# A Nanobody Against a TraR/DksA Family Regulator

The target is a TraR/DksA family transcriptional regulator from Nocardioides. Its binding site is a helical surface where leucines and a tyrosine lie among charged and polar side chains.

Target sequence: MTLKPTGAQREYLDELRSELLRAAYQRTQQLTSLSPAGLDEDPVQAAHRASVRRILDQVHEALDRMDAGTYGECVACGRLLALLDLRRRPWVDCCDTCARSSV

The binder is a 121-residue nanobody, numbered sequentially rather than by an antibody scheme.

Starting sequence: EVQLVESGGGLVKPGGSLRLSCAASGFTLSDYYMAWFRQAPGKEREFVSAITTSGRAGYVDSVKGRFTISRDNAKNSLYLQMNSLRAEDTAVYYCAAWPKTTSSSEVILYWGQGTLVTVSS

Predicted structure:
């Protein structure tokens, strides 16, 4: 949402921000409940922790995009993301086409 | 050592106001997301509000319009202004912090010890 928001768009962004902040807390709590770095680490646990960390990074990056005024744009192609997709997964940064073409 | 210390809790009448403070030591808050949580007797700890490193806030619906979260990076502190207090706001309030970046080796969630807020006639 790169335009100057209307009242309804501002409320929508505020709702998404609250969800992103809650998700950031939840993923952070999940990371602290896993084995800390520097202990003997099972490879399956390490992969799980890396996955949770990646999602947390995406959440933080989405909050940064809100601050920059570029939230809602595909970071690869610039196309506007669907509002329903952002409601379901507010941390998403790519459209379906760009997500399919990257590994 | 890292510490978060809450203060400003107390007894207040319904409709009243309180301002909670959370002072950080052992780290610089400017790179941290900060949040308030609360836990009423016999209930699970619940999210109240959080604030980004840039000062943008989120709230749970039940406090929206009544509570305001803010941060003062120069004082290394987080605040919660609570207005129009209700009996259901009675709880121990906790300050929490987590880093904006995960580029370091660990992501750690820090908690304070809590401050009691009682809203009663």
């Amino acid at each position: 949402m790169t335009l100057k928001p209307t009242g309804a768009q501002r409320e929508y962004l505020d709702e998404l921000r609250s969800e992103l902040l809650r998700a950031a807390y939840q993923r952070t709590q999940q990371l602290t409940s896993l084995s800390p770095a520097g202990l003997d680490e099972d490879p399956v646990q390490a992969a799980h922790r890396a996955s949770v960390r990646r999602i947390l990074d995406q959440v933080h990056e989405a909050l940064d995009r809100m601050d920059a005024g570029t939230y809602g744009e595909c970071v690869a192609c610039g196309r506007l993301l669907a509002l329903l997709d952002l409601r379901r997964r507010p941390w998403v940064d790519c459209c379906d086409t760009c997500a399919r073409s990257s590994v | 050592e890292v510490q978060l210390v809450e203060s400003g809790g107390g007894l207040v009448k319904p409709g009243g106001s309180l301002r909670l403070s959370c002072a950080a030591s052992g780290f610089t808050l400017s790179d941290y997301y900060m949040a308030w949580f609360r836990q009423a007797p016999g209930k699970e700890r619940e999210f109240v509000s959080a604030i980004t490193t840039s000062g943008r806030a989120g709230y749970v619906d039940s406090v929206k319009g009544r509570f305001t979260i803010s941060r003062d990076n120069a004082k290394n502190s987080l605040y919660l202004q609570m207005n129009s207090l209700r009996a259901e706001d009675t709880a121990v309030y906790y300050c929490a912090a987590w880093p904006k970046t995960t580029s370091s080796s660990e992501v750690i969630l820090y908690w304070g010890q809590g401050t009691l807020v009682t809203v009663s006639s």

All structures and changes in binding described here are computed, not measured in the laboratory. Each step mutates the best design so far, called the template.

## Step 1: G58->Q

G58->Q appears to impair predicted binding. In the template, this CDR2 glycine grazes target S18 and L21. The variant cannot be placed reliably, perhaps because glutamine needs more room than the helix leaves. Glycine stays.

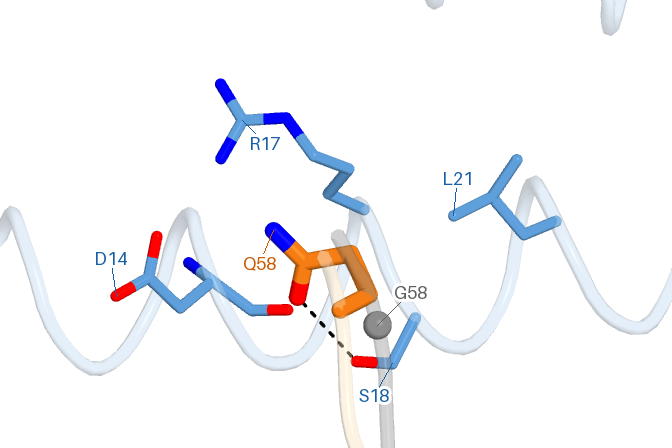
G58->Q near target D14, R17, S18 and L21, with the old side chain gray, the new one orange and target residues blue. Throughout, dashed lines are the polar contacts of just the one model drawn; the text goes by what most predictions agree on, which may be fewer bonds.

## Step 2: Y33->F

Y33->F yields a binder expected to grip less firmly than the template. The CDR1 tyrosine rests against target L21, H60 and L63. Phenylalanine keeps the ring but has no dependable pose, suggesting that the hydroxyl matters on this partly polar patch. Tyrosine is retained.

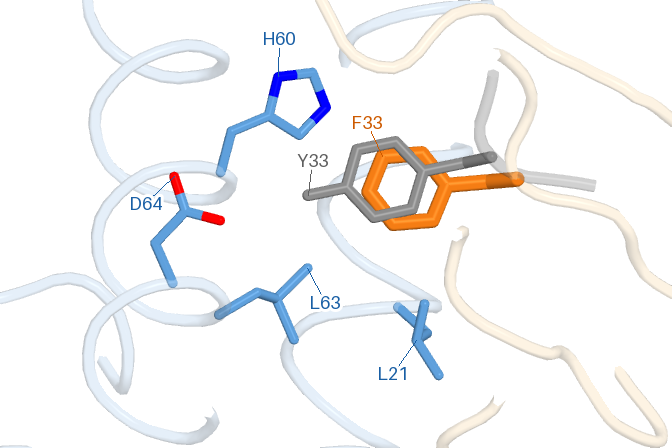
Y33->F beside target L21, H60, L63 and D64.

## Step 3: V107->S

V107->S seems to hurt modelled binding. Valine in CDR3 makes a nonpolar contact with target L31, which the smaller, polar serine probably cannot replace. The variant's placement is uncertain, and valine stays.

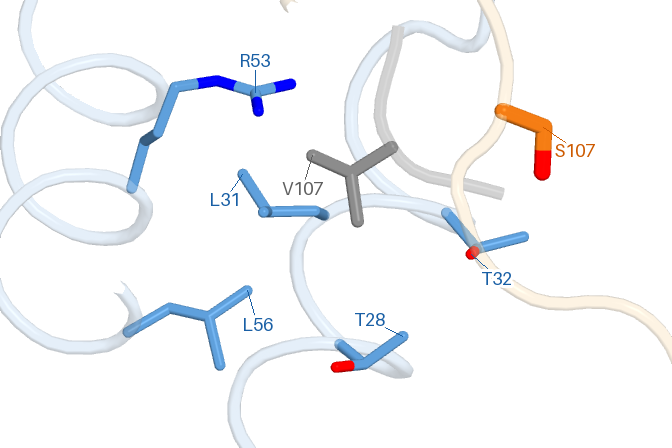
V107->S with target T28, L31, T32, R53 and L56.

## Step 4: L109->H

According to the prediction, the L109->H variant binds far worse than the template. The CDR3 leucine lies across target Y25, T28 and Q29. No trustworthy pose emerges with histidine, whose flat, polar ring plausibly fits this surface poorly. Leucine is kept.

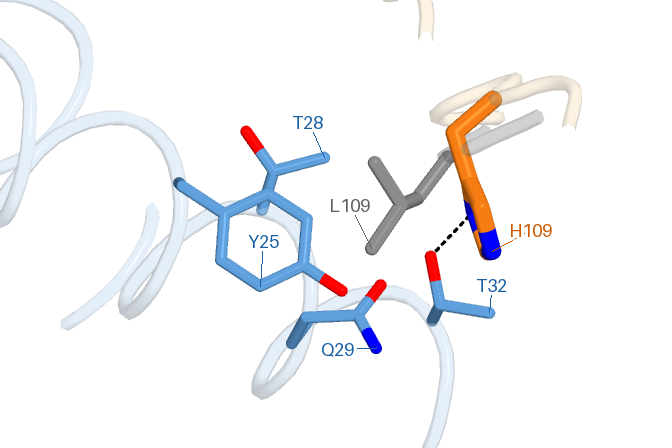
L109->H beside target Y25, T28, Q29 and T32.

## Step 5: T52->V

T52->V appears to impair computed binding severely. The CDR2 threonine only brushes target L21 and L63, yet the similarly sized valine leaves the complex poorly defined. Such light contacts do not explain the loss, though the chemistry points to a role for the hydroxyl. Threonine stays.

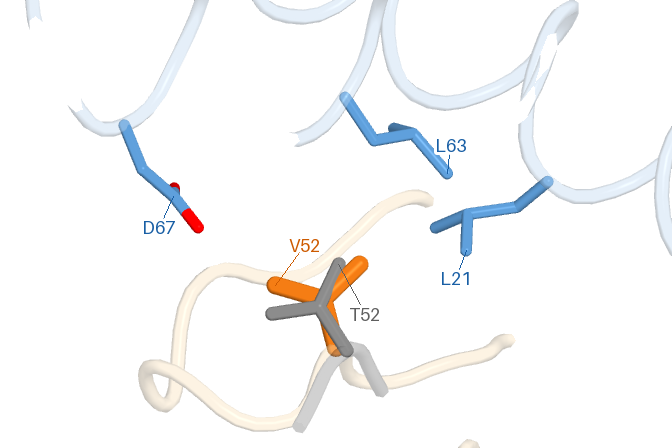
T52->V near target L21, L63 and D67.

## Step 6: P99->L/T102->S

P99->L/T102->S yields a binder predicted to grip more firmly than the template. At CDR3 position 99, leucine skims target H60 just as proline does. Binder T102 rests on target L56 and hydrogen-bonds to D57 and, through backbone, to R53, whereas serine merely grazes D57. Binder K100 also loses its backbone hydrogen bond to target H60.

These losses do not account for a gain, and this step alone cannot apportion credit. The double mutant becomes the template.

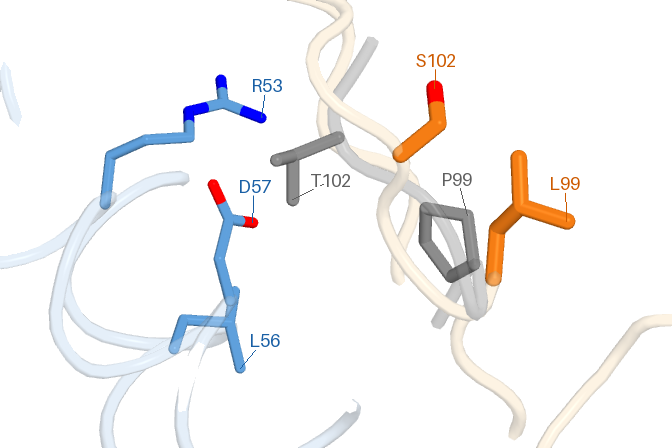
P99->L/T102->S with target R53, L56 and D57.

## Step 7: G58->S

G58->S seems to hurt predicted binding badly. The glycine's light contact with target S18 and L21 gives way to an uncertain pose. Since both serine and glutamine fare poorly, the position may lack room for a side chain or need a backbone shape that favors glycine. The template is unchanged.

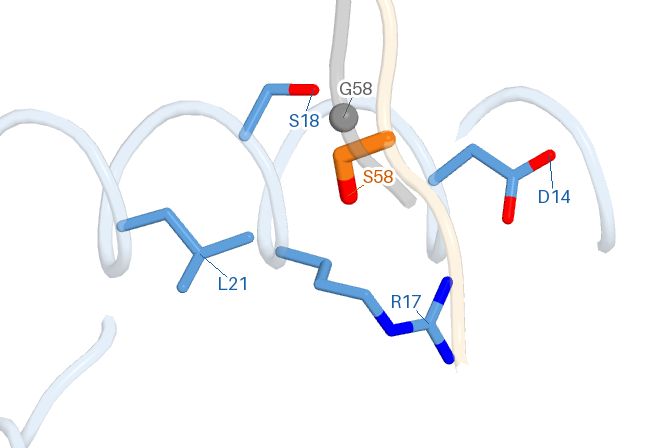
G58->S near target D14, R17, S18 and L21.

## Step 8: S105->G

By the prediction, the S105->G variant binds about as well as the template. Both residues make a backbone hydrogen bond from CDR3 to target R53, so the serine side chain seems dispensable. The mutation is not carried forward.

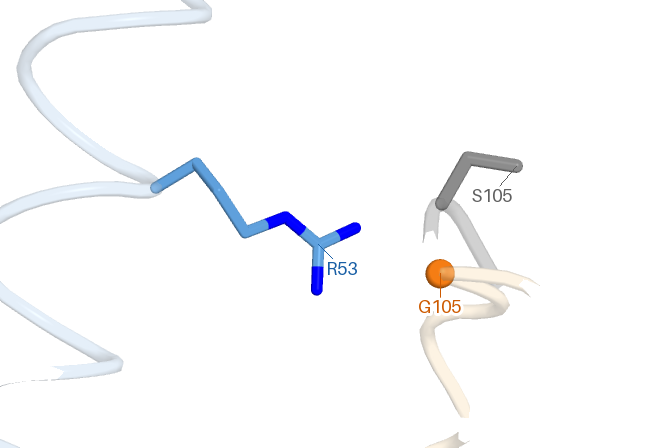
S105->G beside target R53.

## Step 9: S54->D

S54->D appears to weaken modelled binding greatly. The CDR2 serine hydrogen-bonds to target D67, while the variant has no reliable placement. Aspartate would set one carboxylate beside another, making repulsion a likely cause. Serine stays.

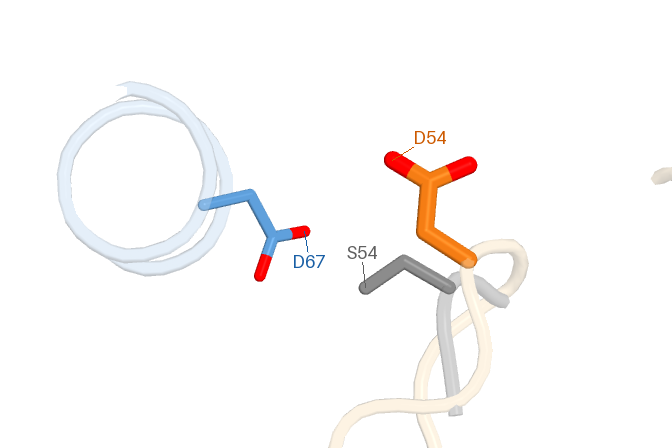
S54->D beside target D67.

## Step 10: T101->N

T101->N yields a binder expected to grip about as firmly as the template. The CDR3 threonine makes a backbone hydrogen bond to target H60, and asparagine holds no consistent contact. That bond seems expendable in this version of the loop, but the template keeps threonine.

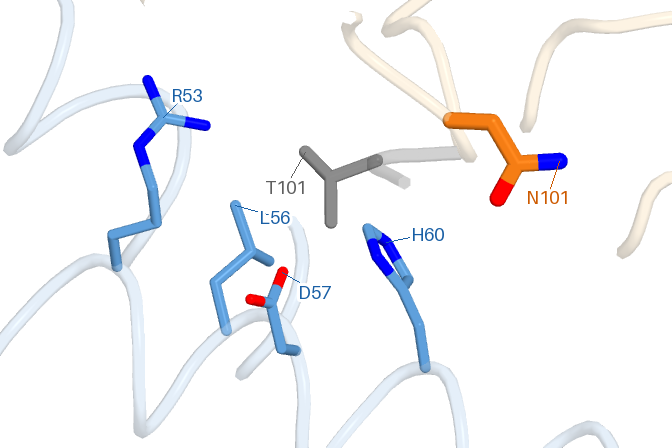
T101->N with target R53, L56, D57 and H60.

## Step 11: S102->T

S102->T seems to help computed binding. Where serine grazes target D57, threonine settles against H60, and binder T101 gains contact with target R53. The added methyl group may help seat the loop.

This variant becomes the template. It differs from the start only by P99->L, which isolates that mutation as favorable, possibly because removing proline frees the CDR3 backbone.

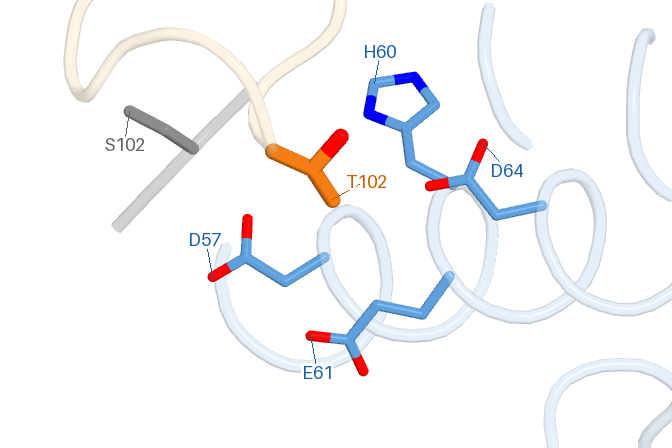
S102->T near target D57, H60, E61 and D64.

## Step 12: R56->A

The R56->A variant is predicted to bind much as the template does. In CDR2, binder R56 lies against target R17, bringing positive charges together. Alanine keeps the contact without the charge, and binder K100 gains contact with target H60. However, binder T101 loses its packing against target R53 and L56 and a hydrogen bond to H60. These changes may cancel, and the mutation is not adopted.

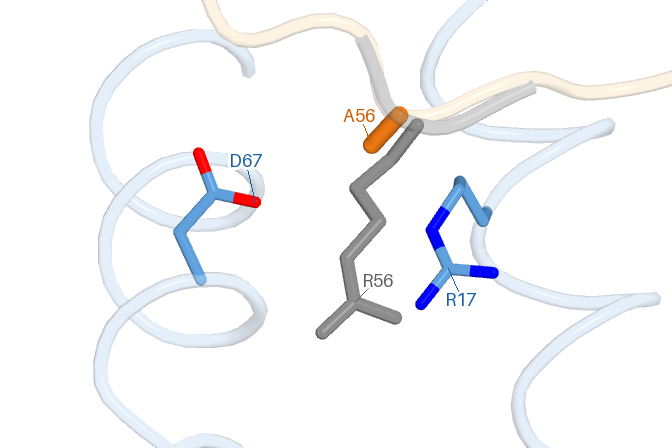
R56->A with target R17 and D67.

## Step 13: R56->G

R56->G appears to improve predicted binding. Glycine removes the like charge beside target R17 and only brushes R17, L21 and D67. Binder T52 takes over from S54 in hydrogen-bonding to target D67, while S54 now rests against that aspartate. Binder K100 gains contact with target H60.

Alanine also removes the charge, with no net gain, so relief of repulsion is unlikely to be the whole explanation. Glycine's flexibility may let CDR2 settle differently. The mutation enters the template.

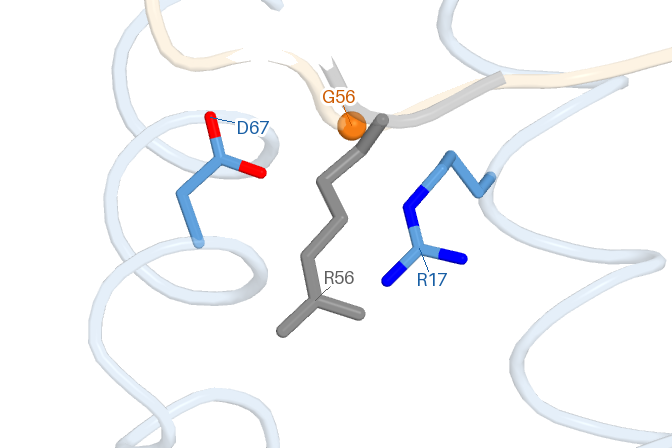
R56->G with target R17 and D67.

## Step 14: Y59->W

Y59->W yields a binder whose modelled grip roughly matches the template's. Tryptophan keeps this CDR2 position's backbone hydrogen bond to target S18, adds another to R22 and leans on D14. Binder K64 gains a salt bridge with target E11, but binder Y33 loses its packing against target L21. The broader contact brings no evident advantage, and tyrosine stays.

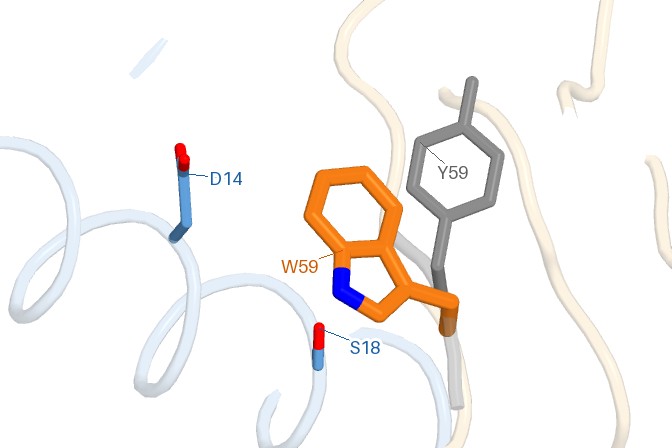
Y59->W beside target D14 and S18.

## Step 15: L109->M

L109->M seems to hurt computed binding. Leucine contacts target Y25 and Q29, and methionine reaches T28 as well, so the contacts do not explain the decline. Taken with histidine, the result suggests a preference for leucine's branched, nonpolar shape. Leucine is retained.

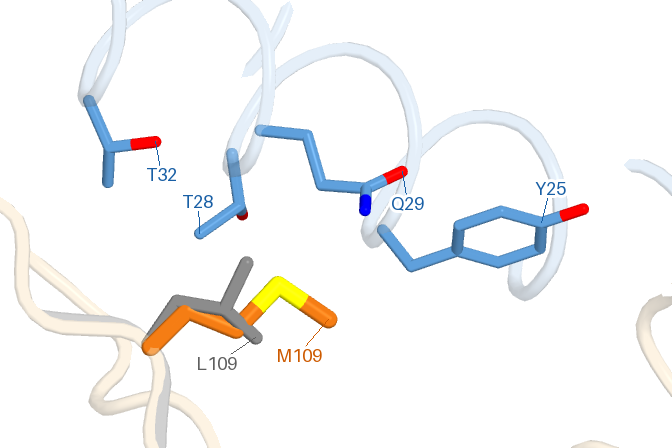
L109->M beside target Y25, T28, Q29 and T32.

## Step 16: G56->R/A57->G

According to the prediction, the G56->R/A57->G variant binds worse than the template. Arginine again puts positive charge against target R17, while binder position 57 grazes R17 and L21 with either residue. The hydrogen bond to target D67 shifts from binder T52 back to S54, which loses its packing there, and binder K100 no longer rests on target H60.

This reversal of step 13 implicates arginine, although the effect of A57->G is not isolated. Neither mutation is kept.

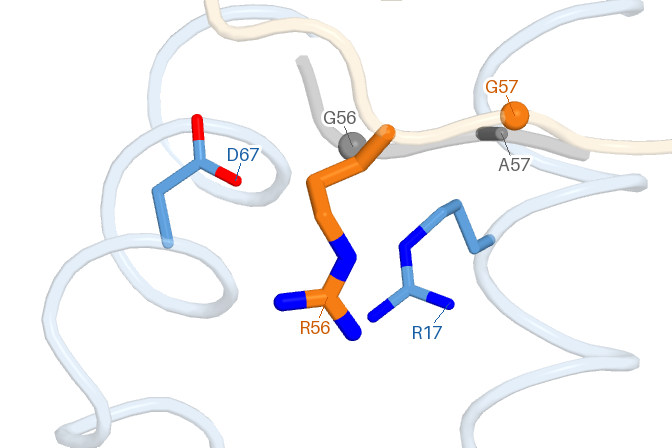
G56->R/A57->G with target R17 and D67.

## The final design

The best design is the template from step 13, carrying P99->L/R56->G. Its predicted binding is far better than that of the start, and its interface is modelled with moderate confidence.

Final sequence: EVQLVESGGGLVKPGGSLRLSCAASGFTLSDYYMAWFRQAPGKEREFVSAITTSGGAGYVDSVKGRFTISRDNAKNSLYLQMNSLRAEDTAVYYCAAWLKTTSSSEVILYWGQGTLVTVSS

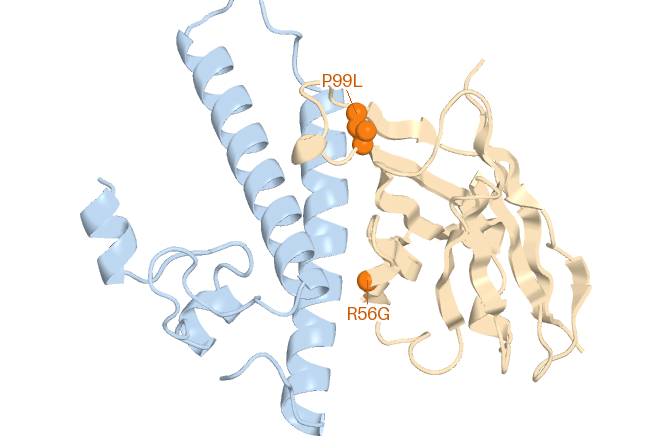
The final complex, with the target pale blue, the binder pale orange and the changes P99->L/R56->G as orange spheres.

## What this target wants from a binder

The predictions favor aromatic and aliphatic cover for the helices. Binder Y33 spans target L21, H60 and L63, binder V107 meets target L31, and binder F37, W98, L109 and W111 gather around target Y25. Tyrosine at 33, valine at 107 and leucine at 109 outperform the replacements tried, while the other positions are untested.

In CDR2, the predictions favor glycine at 56 and 58, with the small hydroxyl residues T52 and S54 facing target D67. In CDR3, they favor leucine over proline at 99 and threonine over serine at 102, near a modelled salt bridge between binder K100 and target D64. Binder positions 59, 101 and 105 tolerate the substitutions tried.

The changes to avoid in the binder are a side chain at 58, a negative charge at 54, loss of the hydroxyl at 33 or 52, and polar residues at 107 or 109, where even methionine is predicted to be an inferior substitute for L109.